# Editing a minibinder against EcfA2

The target was the energy-coupling factor transporter ATP-binding protein EcfA2, from Bacillota.

Target sequence: MLQGKHITFSYQDPAKGKTDVLADVSFEIREHDFIGLIGASGSGKTTLIKHLNGLLKAESGEIFFKGKNIYSKKYPLSELRKKVGLVFQYPEQQLFGRTILKDVMYGPLNLGMSEEEAGKLAKESLELVGIPEEYYQMSPMELSGGQKRCAAIAGVLAMQPEILVLDEPAAGLDPETKHEIFELLCRIREKRNNAIVLVSHHMEDVAQFANRVWVMYKGKIAMDGTPEEVYSRVEELEEMNIGIPQITHLTYSLIKEGVPLPRPAISVEEAEKMLAEILKEEKPL

Starting binder sequence: MKISKDDKEKLRRLIKKFLKFIRGLNDDDIEEAVEQYDELEEELDSLDDDHGDERLQRFYRAFVKVAREYRRKIEKKLKKKKKQ

Here is the predicted structure of the unmutated complex.
């Protein structure tokens, strides 16, 4: 679907000079991927996601969308940006229409759709993100922070992207609303068959919802695997100053103390099952 | 020496309280986490029966060690909440 080969990139900042950010990144985004992109601050996460829709151009390396090199002469980047929807942190700051419905219709109208088609897609996207119909004619300023966040995501969904890329979509929300955002992303993937790339520091939710995890470290993808494969490498992640789920740290500590768990758990439910199996396997001496 | 049904049930309850403690930390619910930690310590004290069962003692030592580590996390979160 989307593939990068040996991507490098540096910023040129008048105040700081050249700042190397991506140092040979190769990746593949496949259909049905839900990729959790994790890593310490300054590891290159935001810069990487800006390459996925061509907002930034690599200094070297190549990116292919459906086998076509996006850096080739006359490549239509506007078509790429329709198919790779990018949602930056605090996307509700882009809501400025008179009504929520008008804001969500903006993208489809810019794609050349009729007002009837744009309205249909906008309403479908708002329903998917859980905004009640009673709110469609309200101003963005009348919604809660969480509802504004969902409405902003619906604006990107209304353009029917094939890949949805989100940078900290739960930032600034209370814990219950954060979890609801992750559940929403799963529904979007299931209903729309999107691939999802998610930058997040909420390791428990990444472990629960992602099917692949990319670990960014010093401008490289240092790990690419399932949540189970990545989070089991506890010491390596700690050396990189990358957080792990609390239950993973707990079960790793129990293993180090001699508890015969087969591996660190990545969810409380998994841990409970593993611990119960240990008690069940105890035999008379 | 056999591990009794009563000892298994005590361990199961301890495990459930410990997992509730972790859920409280995960949800950033400081008051819930503190309550579950206090209950966890009380349960740990109730296991202080020295019968020499090394598997039970190994579990006990592991939970005590980890609970102490998370005590520091709770204290840091309480300090943050006071400053806000």
């Amino acid at each position: 679907m989307l593939q990068g080969k040996h991507i490098t990139f540096s910023y040129q900042d008048p105040a700081k000079g050249k700042t190397d950010v991506l140092a040979d990144v190769s990746f593949e985004i496949r259909e049905h991927d839900f990729i959790g992109l994790i890593g310490a601050s300054g590891s290159g996460k935001t810069t990487l996601i800006k390459h996925l829709n061509g907002l930034l151009k690599a200094e070297s390396g190549e990116i292919f969308f459906k086998g076509k090199n996006i850096y080739s002469k006359k490549y239509p980047l506007s078509e790429l940006r329709k198919k790779v929807g990018l949602v930056f942190q605090y996307p509700e700051q882009q809501l400025f229409g008179r009504t929520i419905l008008k804001d969500v219709m903006y993208g489809p109208l810019n794609l050349g759709m009729s007002e009837e088609e744009a309205g249909k897609l906008a309403k479908e996207s708002l329903e998917l993100v859980g905004i009640p119909e009673e709110y469609y004619q309200m101003s963005p300023m009348e919604l809660s922070g969480g509802q504004k966040r969902c409405a902003a995501i619906a604006g990107v969904l209304a353009m029917q992207p094939e890949i949805l890329v989100l940078d900290e979509p739960a930032a600034g929300l209370d814990p219950e609303t954060k979890h609801e955002i992750f559940e929403l992303l799963c529904r979007i993937r299931e209903k729309r068959n999107n691939a999802i790339v998610l930058v997040s520091h909420h390791m428990e939710d990444v472990a629960q919802f992602a099917n692949r995890v990319w670990v960014m470290y010093k401008g490289k993808i240092a790990m690419d695997g399932t949540p189970e494969e990545v989070y089991s490498r506890v010491e390596e992640l700690e050396e990189m100053n990358i957080g792990i789920p609390q239950i993973t740290h707990l079960t790793y500590s129990l293993i180090k103390e001699g508890v015969p768990l087969p591996r660190p758990a990545i969810s409380v439910e998994e841990a409970e099952k593993m611990l119960a199996e240990i008690l069940k396997e105890e035999k008379p001496l | 020496m056999k591990i009794s049904k009563d000892d298994k049930e005590k361990l199961r309850r301890l495990i459930k309280k410990f997992l509730k403690f972790i859920r409280g930390l995960n949800d950033d619910d400081i008051e819930e986490a503190v309550e579950q930690y206090d209950e966890l310590e009380e349960e740990l004290d109730s296991l202080d029966d020295d019968h020499g069962d090394e598997r039970l003692q190994r579990f006990y030592r592991a939970f005590v060690k980890v609970a102490r580590e998370y005590r520091r996390k709770i204290e840091k979160k309480l300090k943050k909440k006071k400053k806000q």

All structures and effects on binding were computed from a model's assessment of the interface, not measured.

## The N-terminal loop and helix 3

The first design carried K2P, in the binder's N-terminal loop, where Lys2 had no lasting contact with the target. Scoring placed its predicted binding level with the starting design, which remained the baseline. Pro2 made no lasting contact either. Binder Ile22, Asn26 and Tyr70 lost their contacts with target Gln246, at no apparent cost.

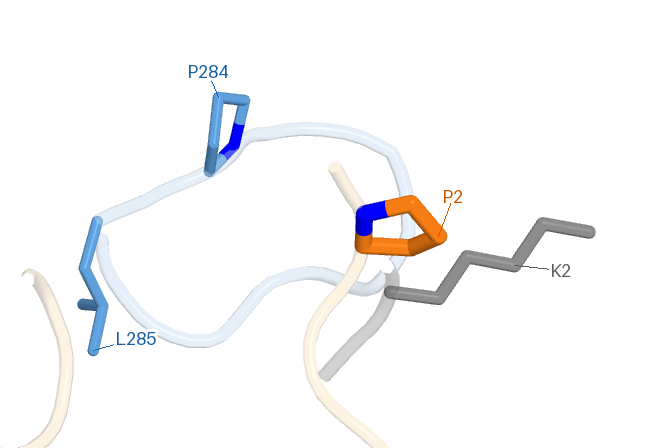
K2P near target Pro284 and Leu285, with the old side chain in gray, the new one in orange and target residues in blue. Each close-up shows one of several predicted models, with close polar atoms joined by dashes; some don't hold up in repeat predictions, and the text doesn't count them.

A62M lengthened a helix 3 side chain that rested against target Glu257. The predicted outcome was a large loss of binding. The model could not place the binder with confidence, so there were no new contacts to interpret. Possibly the helix lay too close to the target here to admit a side chain much larger than a methyl group.

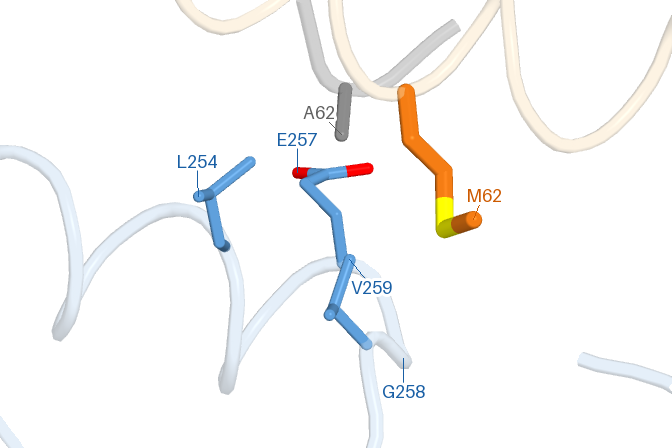
A62M with target Leu254, Glu257, Gly258 and Val259.

K73M replaced a lysine farther along helix 3 that only grazed target Gln246. The edit was predicted to be binding-neutral and was not kept. Met73 found no consistent partner, and binder Ile22 and Asn26 lost touch with target Gln246. The lysine's charge seemed to contribute little in this baseline.

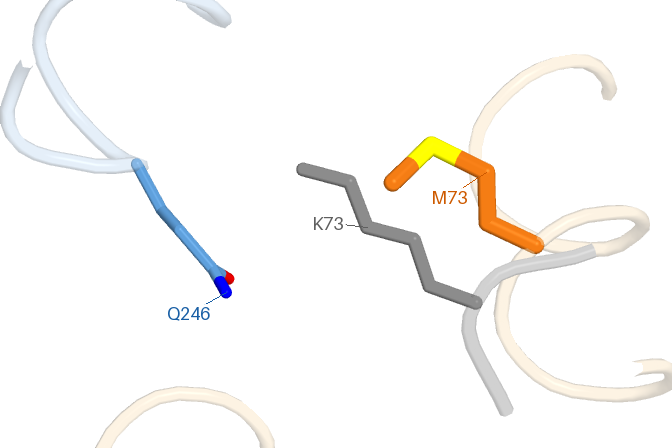
K73M beside target Gln246.

## Helix 1 and the loop before it

G24A added a methyl group in helix 1, where Gly24 had no persistent target contact. Versus the baseline, the design was predicted to bind far better, and it became the new baseline. Ala24 did not engage the target either, so direct contacts did not explain the gain. Alanine favors a helix much more than flexible glycine does, and it may have steadied the segment presenting binder Ile22 and Arg23 to the target.

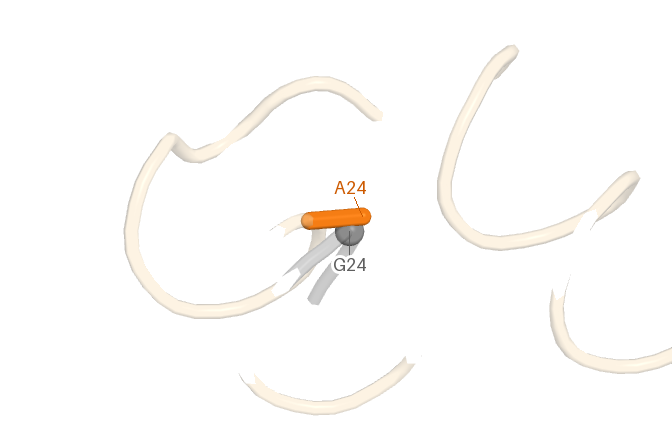
G24A, with no target residue near enough to be drawn.

N26D, made with Ala24 in place, put a negative charge on a helix 1 residue that lay against target Glu204. Scoring put its predicted binding about level with the baseline, and Asn26 stayed. Asp26 still touched Glu204, now bringing like charges close together. Water around this position may have softened the repulsion.

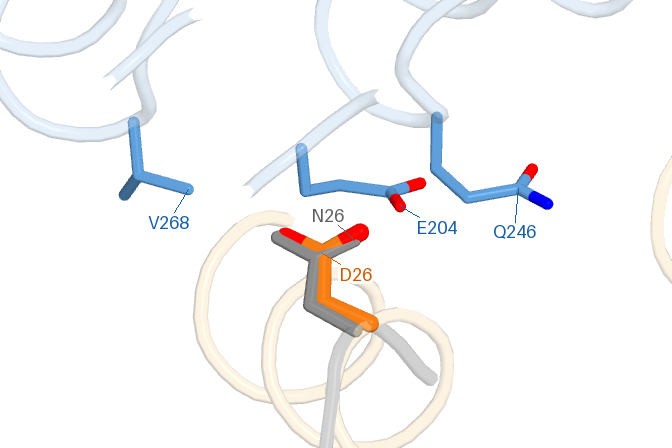
N26D with target Glu204, Gln246 and Val268.

K2R exchanged one positive residue for another in the loop, where binder Lys2 formed a salt bridge with target Glu282 in the current baseline. The computed outcome was a loss of binding, and the edit was dropped. Arg2 only brushed target Glu282 and Lys283, suggesting that its broader charged group did not reproduce the lysine's pairing. That reading also fitted the neutral K2P, made on a baseline with no such bridge to lose.

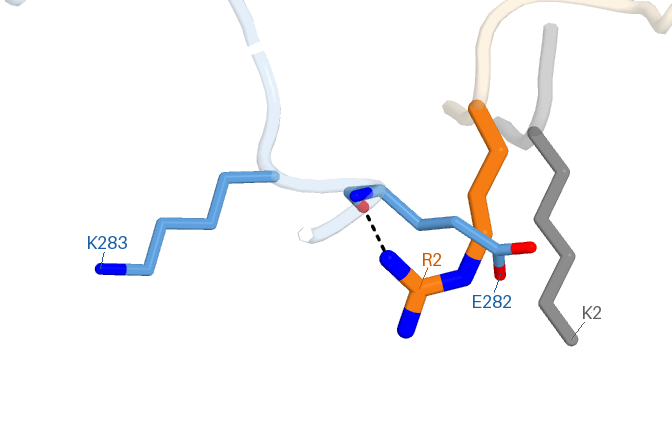
K2R with target Glu282 and Lys283.

## The nonpolar face of helix 1

L19V shortened a binder side chain nestled against target Val268 and Glu272. The edit was a large loss for predicted binding. Val19 reached only Val268; elsewhere, binder Leu25 lost target Gln246, while binder Phe59 picked up target Leu279. Valine, which branches close to the backbone and is less suited to helices, probably could not span the surface that leucine covered.

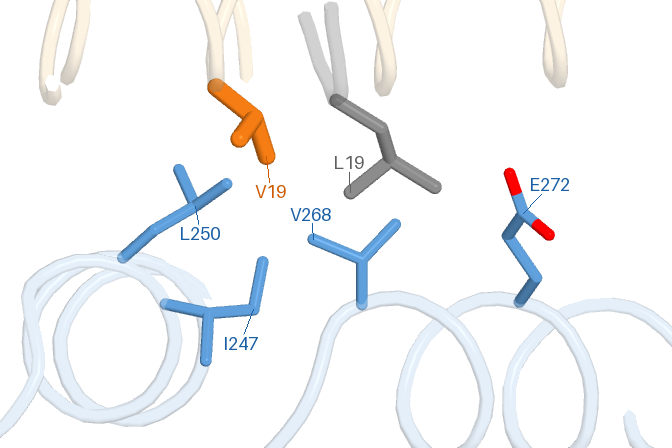
L19V with target Ile247, Leu250, Val268 and Glu272.

F18L removed the aromatic ring of the neighboring binder residue, which leaned on target Leu250. Versus the baseline, the design was expected to bind about equally well, and Phe18 was retained. Leu18 kept the Leu250 contact, although binder Leu25 again parted from target Gln246. A sizeable nonpolar side chain appeared to be enough here, with or without a ring.

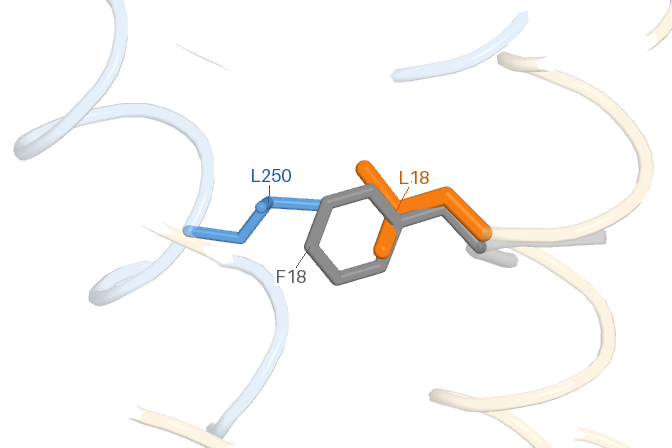
F18L beside target Leu250.

I15L moved the branch point of a binder side chain that touched target Leu275 and Leu279. Scoring placed its predicted binding far below the baseline. The binder shifted on the target, and Leu15 met target Leu250 and Ala271 instead. Binder Arg12 gained a salt bridge to target Glu272, and binder Ile3 reached target Leu279. However, binder Leu19 lost target Glu272, and binder Ile22 lost target Ile247 and Leu250. Isoleucine's shape probably kept this whole face seated, which an isomer of equal size failed to do.

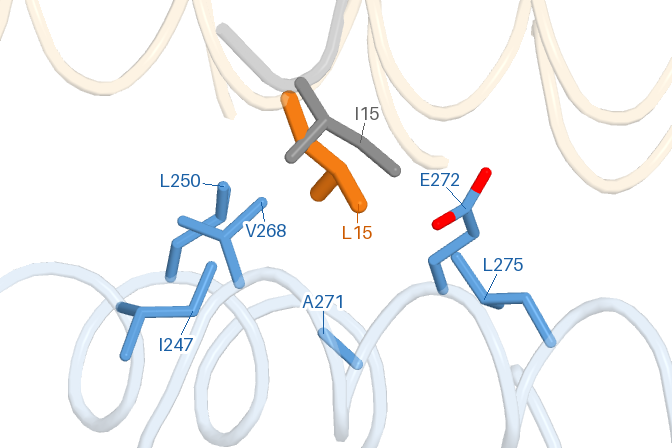
I15L, with the old binder laid onto the new pose, among target Ile247, Leu250, Val268, Ala271, Glu272 and Leu275.

## Contacts along helices 3 and 1

A62N introduced a polar amide in helix 3, where the alanine sat against target Glu257. The modelled outcome was a large loss of binding. As with methionine, no reliable placement of the binder emerged. Since a polar and a nonpolar replacement fared alike, added size was the likeliest shared cause.

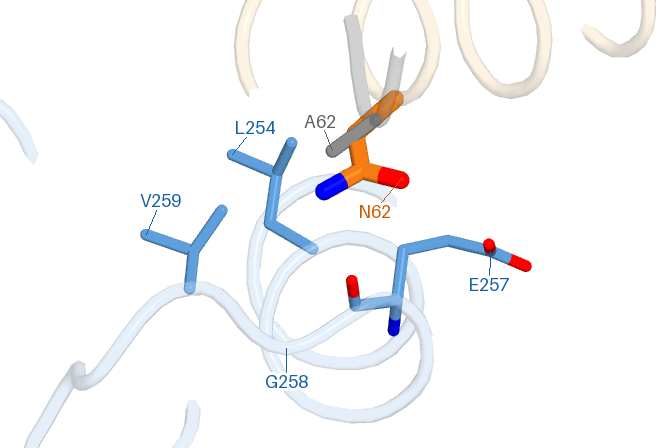
A62N, laid onto the earlier design's pose, with target Leu254, Glu257, Gly258 and Val259.

L19Y put an aromatic ring in place of the helix 1 leucine that contacted target Val268 and Glu272. The edit was a heavy loss for computed binding. Tyr19 kept only Val268. Binder Arg23 lost both its contact with target Val268 and its salt bridge to target Glu269, and binder Leu25 lost target Gln246. Together with L19V, this suggested a site fitted to leucine, with valine too short and tyrosine bulky enough to disturb its neighbors.

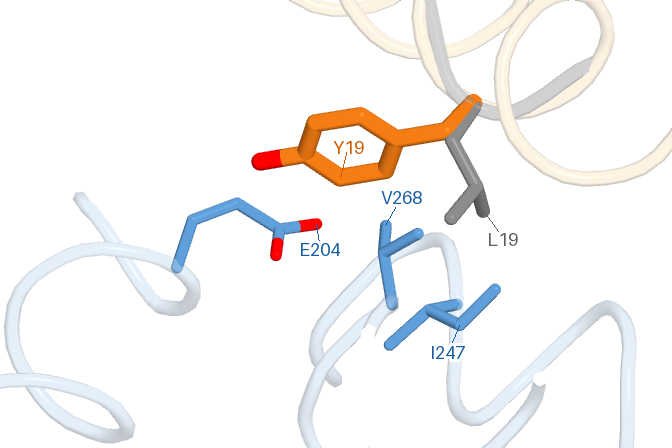
L19Y, with the old binder laid onto the new pose, near target Glu204, Ile247 and Val268.

Y70F removed the hydroxyl from a helix 3 tyrosine. Tyr70 had hydrogen-bonded to target His249 and to the backbone of target Gln246 and Leu250, while also lying against Leu250. Versus the baseline, the design was predicted to bind far better, and Y70F was carried forward alongside G24A. Phe70 rested against His249 and Leu250, and binder Glu69 gained a hydrogen bond to His249. Burying a hydroxyl costs it its bonds to water, and the tyrosine's interface bonds may not have repaid that cost. Phenylalanine preserved the ring contact and perhaps freed the histidine for another partner.

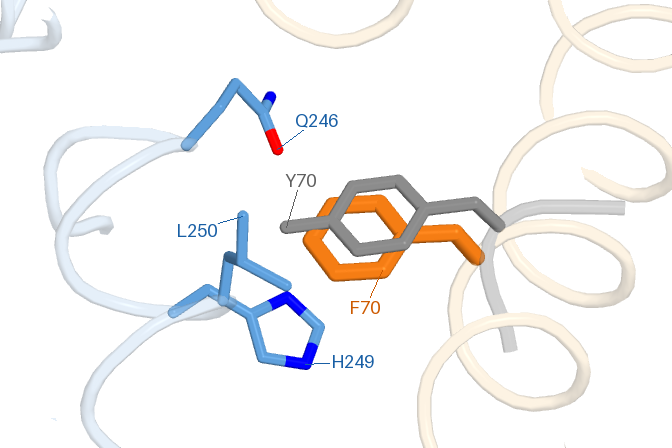
Y70F with target Gln246, His249 and Leu250.

L25V, made on the G24A+Y70F baseline, shortened a helix 1 leucine that lay against target Gln246. Scoring put its predicted binding far below the baseline. Val25 only skimmed Gln246, binder Ile22 lost that residue, and binder Lys73 lost a hydrogen bond to target His249. A new salt bridge from binder Arg23 to target Glu272 did not compensate. Valine's shorter reach and weaker helix preference may both have loosened this region.

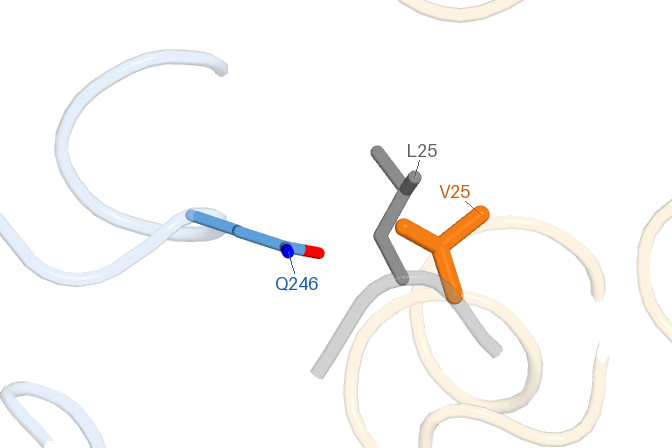
L25V beside target Gln246.

I22Y enlarged a helix 1 residue that touched target Gln246, Ile247 and Leu250. The predicted outcome was a large loss of binding, so Ile22 stayed. Tyr22 kept Gln246 and Leu250 but lost Ile247. Binder Arg23 also lost its salt bridge to target Glu269, binder Asn26 its contact with target Glu204, and binder Glu69 its hydrogen bond to target His249. The ring was probably too large for the space, unsettling contacts on both helices.

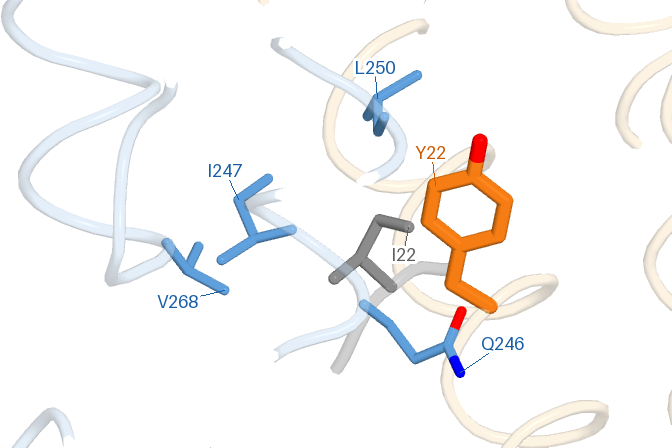
I22Y with target Gln246, Ile247, Leu250 and Val268.

## The interface as a whole

The best design was G24A+Y70F, with a confidently modelled interface and predicted binding far better than that of the start.

Final binder sequence: MKISKDDKEKLRRLIKKFLKFIRALNDDDIEEAVEQYDELEEELDSLDDDHGDERLQRFYRAFVKVAREFRRKIEKKLKKKKKQ

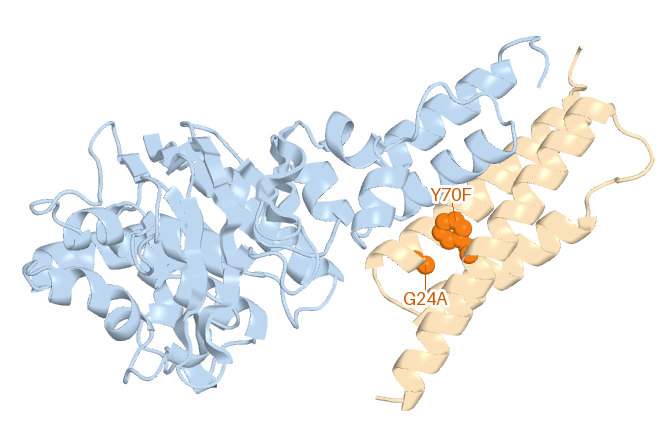
The final complex, with the target in pale blue, the binder in pale orange and the G24A+Y70F side chains as orange spheres.

The predictions favored a binder that covered the target's nonpolar patch at Ile247, Leu250, Val268 and Leu275 with closely fitted side chains. On helix 1, that meant isoleucine at 15 and 22, leucine at 19, and either phenylalanine or leucine at 18, supported by helix-forming Ala24 and by Leu25 against target Gln246. On helix 3, they favored a small alanine at 62 and a ring without a hydroxyl at 70. Polar contacts bordered this core in the best model: binder Arg23 and Lys65 paired with target Glu269 and Glu257, respectively, and binder Glu69 and Lys73 hydrogen-bonded to target His249.

The predictions disfavored added bulk at binder position 62, tyrosine at 19 or 22, valine at 19 or 25, leucine at 15, glycine at 24 and, less strongly, arginine at 2. Across the modelled core, hydrophobicity alone was rarely enough, and side-chain length and branching also had to match the target.